# Editing a nanobody against a bacterial DUF2442 domain-containing protein

The target, a DUF2442 domain-containing protein: MFLHVTEVRYLEGYRLEVSFNDGSIKELDLVNELHGEVFKPLKNIETFKQATVNEETNTIEWPNGADFAPEFLHEIGRDIRQPI

The starting nanobody, numbered sequentially along its chain: EVQLVESGGGLVQPGRSLTLSCAASGFIFRSYIMGWYRQAPGKQRELVAAISLSTAKYADSVKGRFTISRDNAKNSIYLQMNSLRPEDTALYYCAARDGRIRRGPLYWGQGTQVTVSS

The two are predicted to dock like this:
Amino acid sequence: MFLHVTEVRYLEGYRLEVSFNDGSIKELDLVNELHGEVFKPLKNIETFKQATVNEETNTIEWPNGADFAPEFLHEIGRDIRQPI
Amino acid sequence: EVQLVESGGGLVQPGRSLTLSCAASGFIFRSYIMGWYRQAPGKQRELVAAISLSTAKYADSVKGRFTISRDNAKNSIYLQMNSLRPEDTALYYCAARDGRIRRGPLYWGQGTQVTVSS
């Protein structure tokens, strides 16, 4: 099964909640990943908040065309467990 | 500039062990997927092992015999090769790609020769 991002929700700062097609939901803190030509522009918080899922690529993307590999997001993400 | 420098190759007898090293520079090492490829004479280059932040993967032909590891403090990866066979003879390449990017460029070292022979 190829890993897909299915939903994204902005939390705060540079943190996102991301859902995957394997049923997992992860909290991502991307502050340390926003470097280099492709990702550094996402340090602008108003741009960062505009993350959406691109249904053709099945990952999150931003208006400037930046996107992350779903496998990377899944690996660095922290599982969100309902306390109840 | 991305640079990858392999070392540790040599001539060894079948059944023996060898450790390859690759020192990396020119990028933020933690976020890169690192790996070892090999190319025997007349063959296509093939993946041997790859390691991301926490996950290692292996070609079927080397599972149980080879172990890839990474040391982020030294910007290095290693390949421990046990129970070597003549068919493991190849030029071994370190490779790296930015793990954040789905289809980014793959960078290569110069290779280190491993020869397994009686």

All structures and binding outcomes here are computed predictions, with no affinity measurements behind them.

## Round 1: S31F and I101F

S31F and I101F vs. the starting design: stronger predicted binding. In the binder's CDR1, Ser31 rests against target Phe72, and the larger Phe31 also reaches Glu33 and His35. In CDR3, Phe101 inherits isoleucine's contact with target Phe39. Binder Arg30 and Arg102 gain hydrogen bonds to the target backbone at Asn32 and Leu3, respectively. Either ring may help by burying more surface. This design becomes the template, the best so far and the base for further edits.

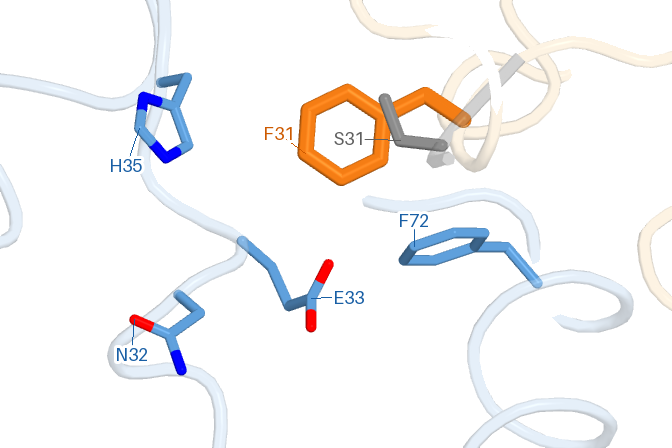
S31F beside target Glu33, His35 and Phe72, with the old side chain gray, the new one orange and target residues blue. Dashes in these pictures mark polar contacts in a single prediction; a bond that most other predictions lack is treated as absent in the text.

## Round 2: S52K and R100Y

Our model estimates that S52K with R100Y greatly diminishes binding. In the template, Ser52 hydrogen-bonds to target Glu75. Binder Arg100 lies against target Phe39, Phe68 and Phe72 while hydrogen-bonding to the backbone of Glu33 and His35. Tyrosine suits aromatic neighbors but probably cannot reproduce those bonds. The variant has no reliable placement on the target, so its own contacts are unknown.

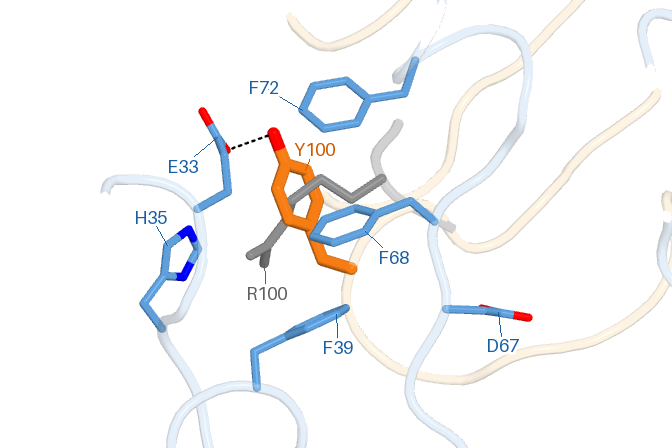
R100Y among target Glu33, His35, Phe39, Phe68 and Phe72.

## Round 3: L53H and R102N

Predicted affinity after L53H and R102N: sharply reduced. The template's Leu53 leans on target Glu75, while its Arg102 meets target Pro70 and hydrogen-bonds to the Leu3 backbone. Histidine is more polar than leucine, and asparagine lacks arginine's reach and charge. Either could matter, but the modelled complex is too uncertain to tell.

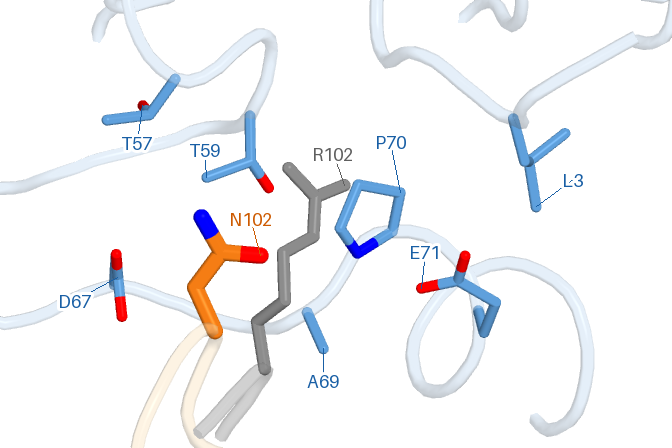
R102N near target Leu3, Thr57 and Pro70.

## Round 4: R30H, G99Y and R100A

Following R30H, G99Y and R100A, the complex shows severely impaired predicted binding. No dependable arrangement emerges. Alanine removes nearly all of binder Arg100's side chain, and histidine is unlikely to keep Arg30's salt bridge to target Glu33. Binder Gly99 only grazes target Ala69 and Phe72, where tyrosine may lack room.

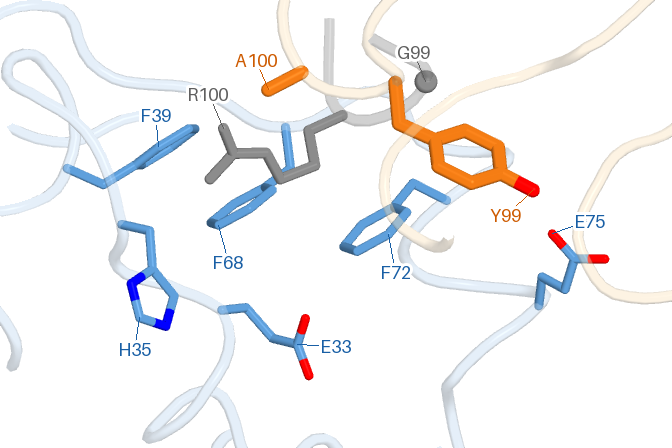
R100A and G99Y overlaid on the template's pose, near target His35, Phe39 and Phe72.

## Round 5: S52K and R100V

S52K and R100V vs. the template: far weaker in the prediction. Valine is hydrophobic, but it is short and its side chain cannot hydrogen-bond to the target backbone. Lysine complements target Glu75 in charge, yet may not fit where serine does. The variant cannot be placed reliably, and S52K again comes with an Arg100 edit, so its own cost is unknown.

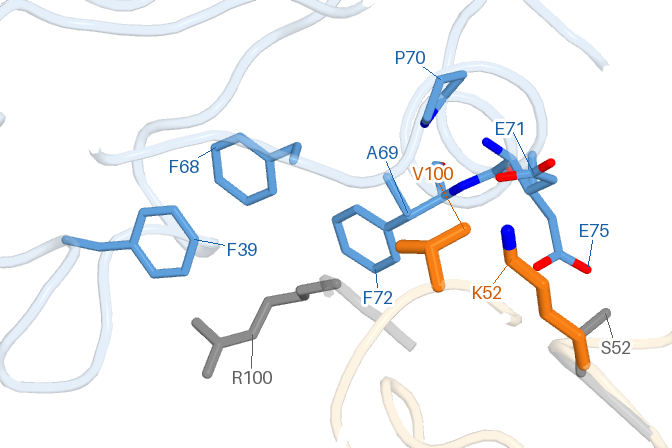
R100V and S52K overlaid on the template's pose, near target Phe39, Phe68, Phe72 and Glu75.

## Round 6: F31H, L53Y and F101Q

Our model estimates that F31H, L53Y and F101Q together weaken binding drastically. More polar side chains replace the binder's phenylalanines at target His35 and Phe39, while a bulkier one replaces the leucine beside target Glu75. Poorer packing is plausible, though there is no trustworthy structure to confirm it.

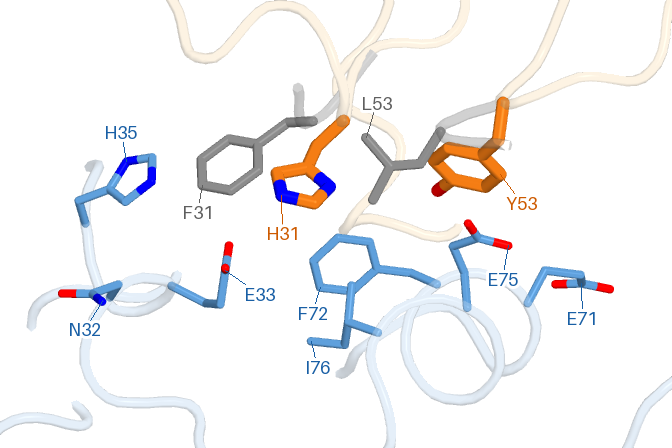
F31H and L53Y with target Glu33, His35, Phe72 and Glu75.

## Round 7: F101T and L106D

Expected affinity after F101T and L106D: much reduced. Threonine offers target Phe39 less surface than phenylalanine does. Binder Leu106 has no lasting target contact, so any harm from aspartate may come through loop shape or added negative charge near an acidic target. The binding geometry is unresolved.

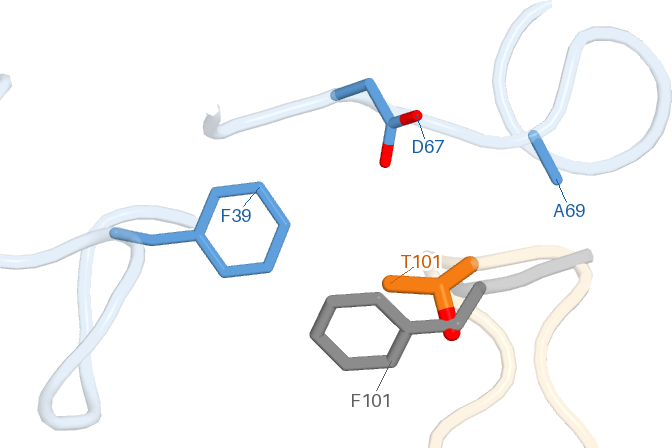
F101T beside target Phe39, Asp67 and Ala69.

## Round 8: T55I and G104A

Following T55I and G104A, the modelled complex shows improved binding. Binder residue 55 only brushes target Glu75 before and after, and residue 104 makes no steady contact either way. The contacts do not explain the gain, although alanine might stiffen CDR3. Both edits join the template.

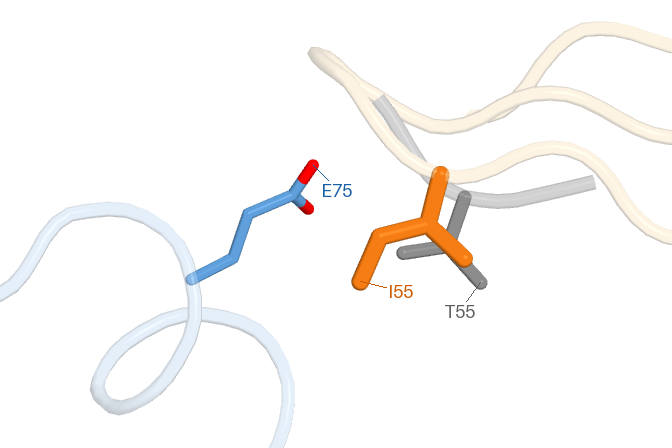
T55I next to target Glu75.

## Round 9: F31L and R100L

F31L and R100L vs. the new template: much weaker predicted binding. Leucine can pack, but it lacks the flat ring that binder Phe31 sets against target His35 and Phe72, and the tip with which Arg100 donates hydrogen bonds. The model finds no convincing fit, suggesting that hydrophobicity alone falls short at one or both positions.

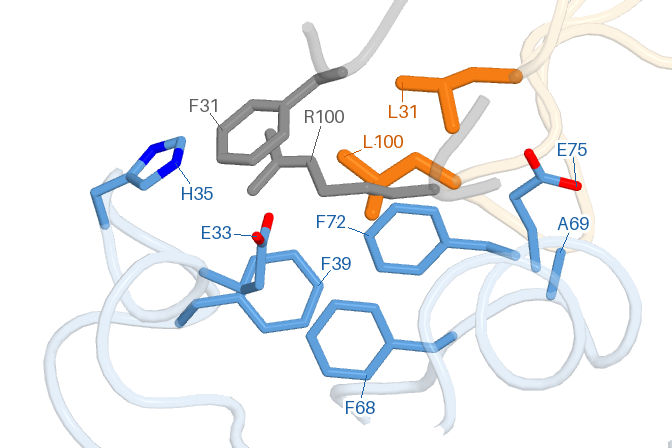
R100L and F31L among target Glu33, His35, Phe39 and Phe72.

## Round 10: I28T and S52F

Our model estimates that I28T with S52F cuts binding steeply. Binder Ile28 sits against target His35, and threonine has less nonpolar surface to offer. Phenylalanine removes the Ser52 hydroxyl that bonds to target Glu75 and may crowd that spot. Where this variant would sit is unclear.

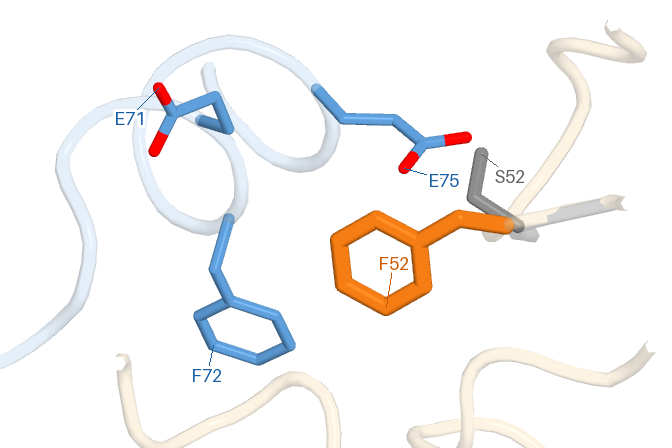
S52F overlaid on the template's pose, near target Glu71, Phe72 and Glu75.

## Round 11: F31N and R100P

Computed affinity after F31N and R100P: greatly reduced. The template's Arg100 also forms a backbone-to-backbone hydrogen bond with target Ala69. Proline restricts the main chain and has no amide hydrogen, so it may disrupt this along with the side-chain contacts. Asparagine gives up the ring at binder position 31. No credible complex emerges.

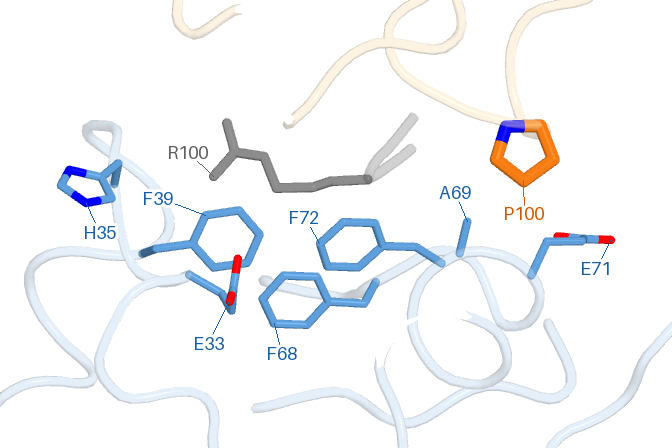
R100P overlaid on the template's pose, near target Phe39, Phe68, Ala69 and Phe72.

## Round 12: R30K and S52E

Following R30K and S52E, the complex shows heavily impaired predicted binding. Lysine keeps the charge that pairs with target Glu33, but may not also reach the Asn32 backbone as arginine does. Glutamate at binder position 52 would probably repel target Glu75. Both ideas rest on the template, since the variant's placement is uncertain.

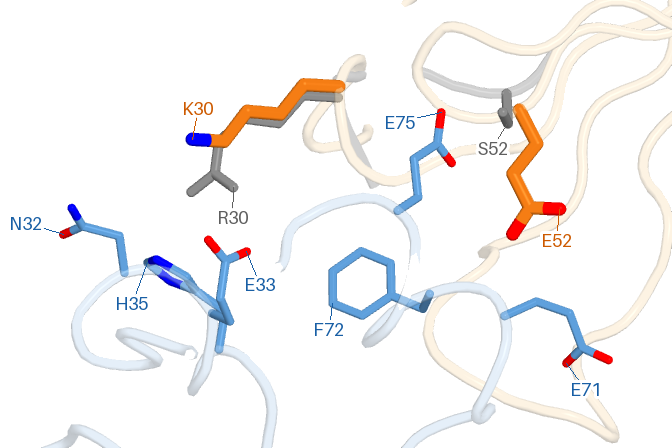
S52E and R30K overlaid on the template's pose, near target Asn32, Glu33 and Glu75.

## Round 13: F31T, S54D and R102K

F31T, S54D and R102K vs. the template: predicted to be far weaker. Binder Ser54 hydrogen-bonds to target Glu75, so aspartate would bring like charges together. In this template, Arg102 touches target Phe2 and Pro70, bonds to the Leu3 backbone and forms a salt bridge with Glu71, a combination lysine may not match. Threonine also shrinks binder residue 31. The variant yields no dependable contacts to compare.

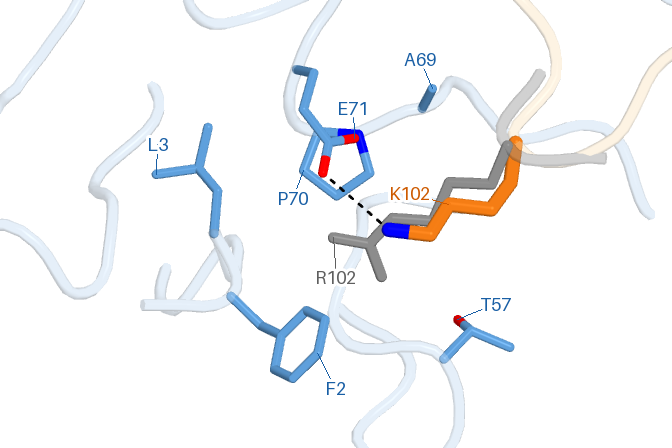
R102K with target Phe2, Leu3, Pro70 and Glu71.

## Round 14: R97K, F101R and R103E

Our model estimates that R97K, F101R and R103E together boost binding. Binder Arg101 keeps the contact with target Phe39 and adds packing against Val38, a hydrogen bond to the Gly65 backbone and a salt bridge with Asp67. Arginine's long stem and charged tip seem well matched to this mixed patch.

Binder Arg102 moves from target Pro70 to Thr57 and Asp67, gaining a salt bridge and a backbone hydrogen bond with the latter. Binder Phe31 loses target Phe72. Positions 97 and 103 have no steady target contact before or after, though they may act indirectly. All three edits enter the template.

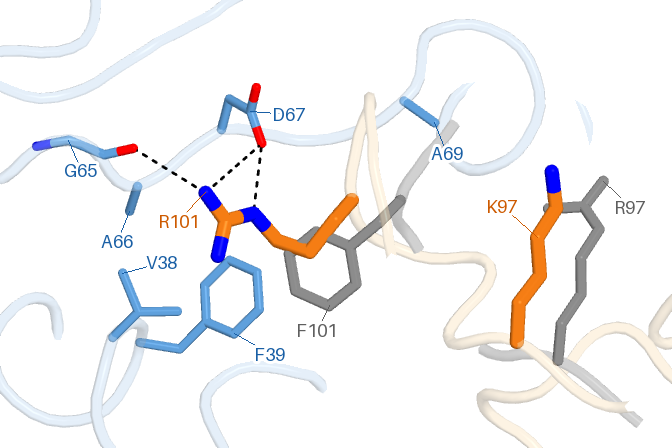
F101R and R97K, shown with target Val38, Phe39, Gly65 and Asp67.

## Round 15: R30Y and I55Y

Predicted affinity after R30Y and I55Y: strongly reduced. Binder Tyr30 merely skims target Glu33 and Ile76, giving up the Glu33 salt bridge and the Asn32 hydrogen bond. Tyr55 stays marginal at target Glu75, although binder Ser54 gains packing there. In CDR3, Arg101 loses target Val38 and Arg102 loses its backbone bond to Asp67. The missing polar contacts are a likely cause.

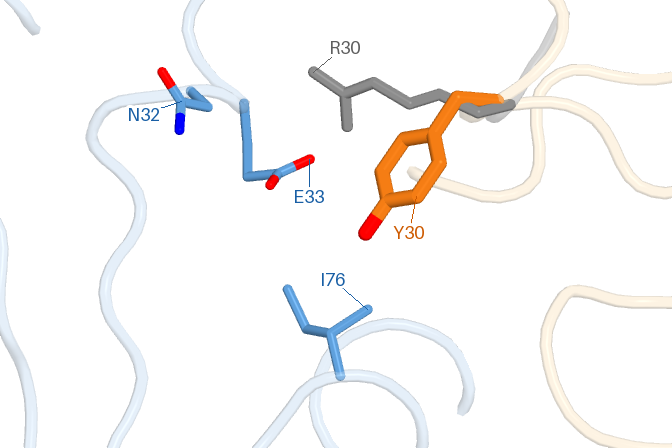
R30Y beside target Asn32, Glu33 and Ile76.

## Round 16: R100W and R102S

Following R100W and R102S, the modelled complex shows much poorer binding. Tryptophan could suit the target's phenylalanines, but is unlikely to copy arginine's hydrogen bonds. Serine cannot form binder Arg102's salt bridge with target Asp67. The model settles on no clear binding mode.

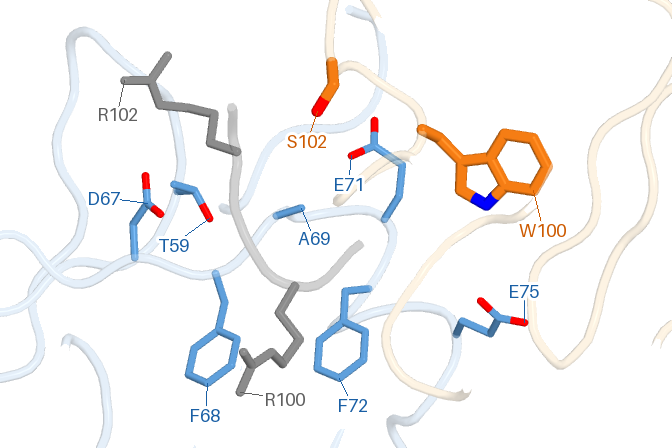
R100W and R102S overlaid on the template's pose, near target Asp67, Phe68 and Phe72.

## Round 17: I55S, R101S and E103R

I55S, R101S and E103R vs. the template: far weaker computed binding. Binder Ser101 only grazes target Asp67 and Ala69, losing arginine's packing and polar bonds. Binder Arg103 now pairs with Asp67, while Arg102 swings back to target Leu3, Pro70 and Glu71. Residue 55 remains peripheral. The new salt bridges apparently cannot make up for what is lost.

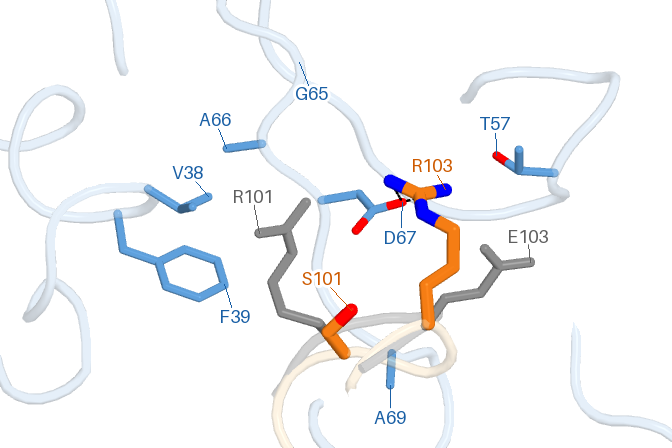
R101S and E103R with target Val38, Phe39, Gly65 and Asp67.

## What this target wants from a binder

The best design comes from round 14 and is predicted to bind far better than the start. It carries S31F, T55I, R97K, I101R, R103E and G104A.

Its sequence: EVQLVESGGGLVQPGRSLTLSCAASGFIFRFYIMGWYRQAPGKQRELVAAISLSIAKYADSVKGRFTISRDNAKNSIYLQMNSLRPEDTALYYCAAKDGRRREAPLYWGQGTQVTVSS

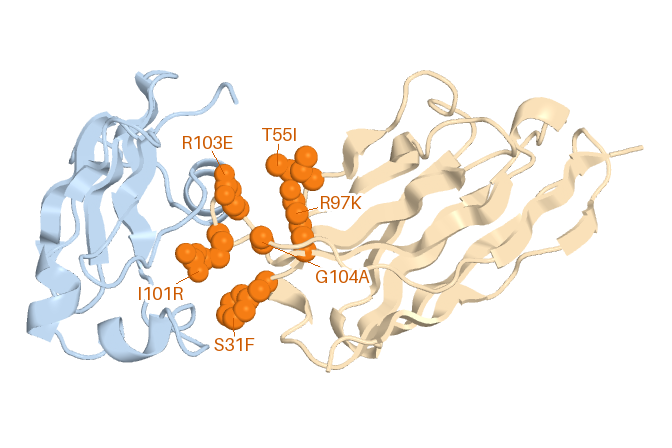
The final complex, with the target pale blue, the binder pale orange and side chains that differ from the start as orange spheres.

The predictions favor arginines at binder positions 100 to 102, where they combine packing with polar bonds. Arg100 lies against target Phe39, Phe68 and Phe72 and bonds to the nearby backbone, while Arg101 and Arg102 converge on target Asp67. In CDR1, they favor Arg30 for target Glu33, with hydrophobic Ile28 and aromatic Phe31 against His35. In CDR2, the small hydroxyl side chains of Ser52 and Ser54 flank Leu53 to hold target Glu75.

The predictions argue against replacing Arg30, Arg100 or Arg102, shrinking residues 31 or 101, and putting bulky or acidic side chains at 52 to 54. Every round combines edits, so each of these single-position preferences remains an inference.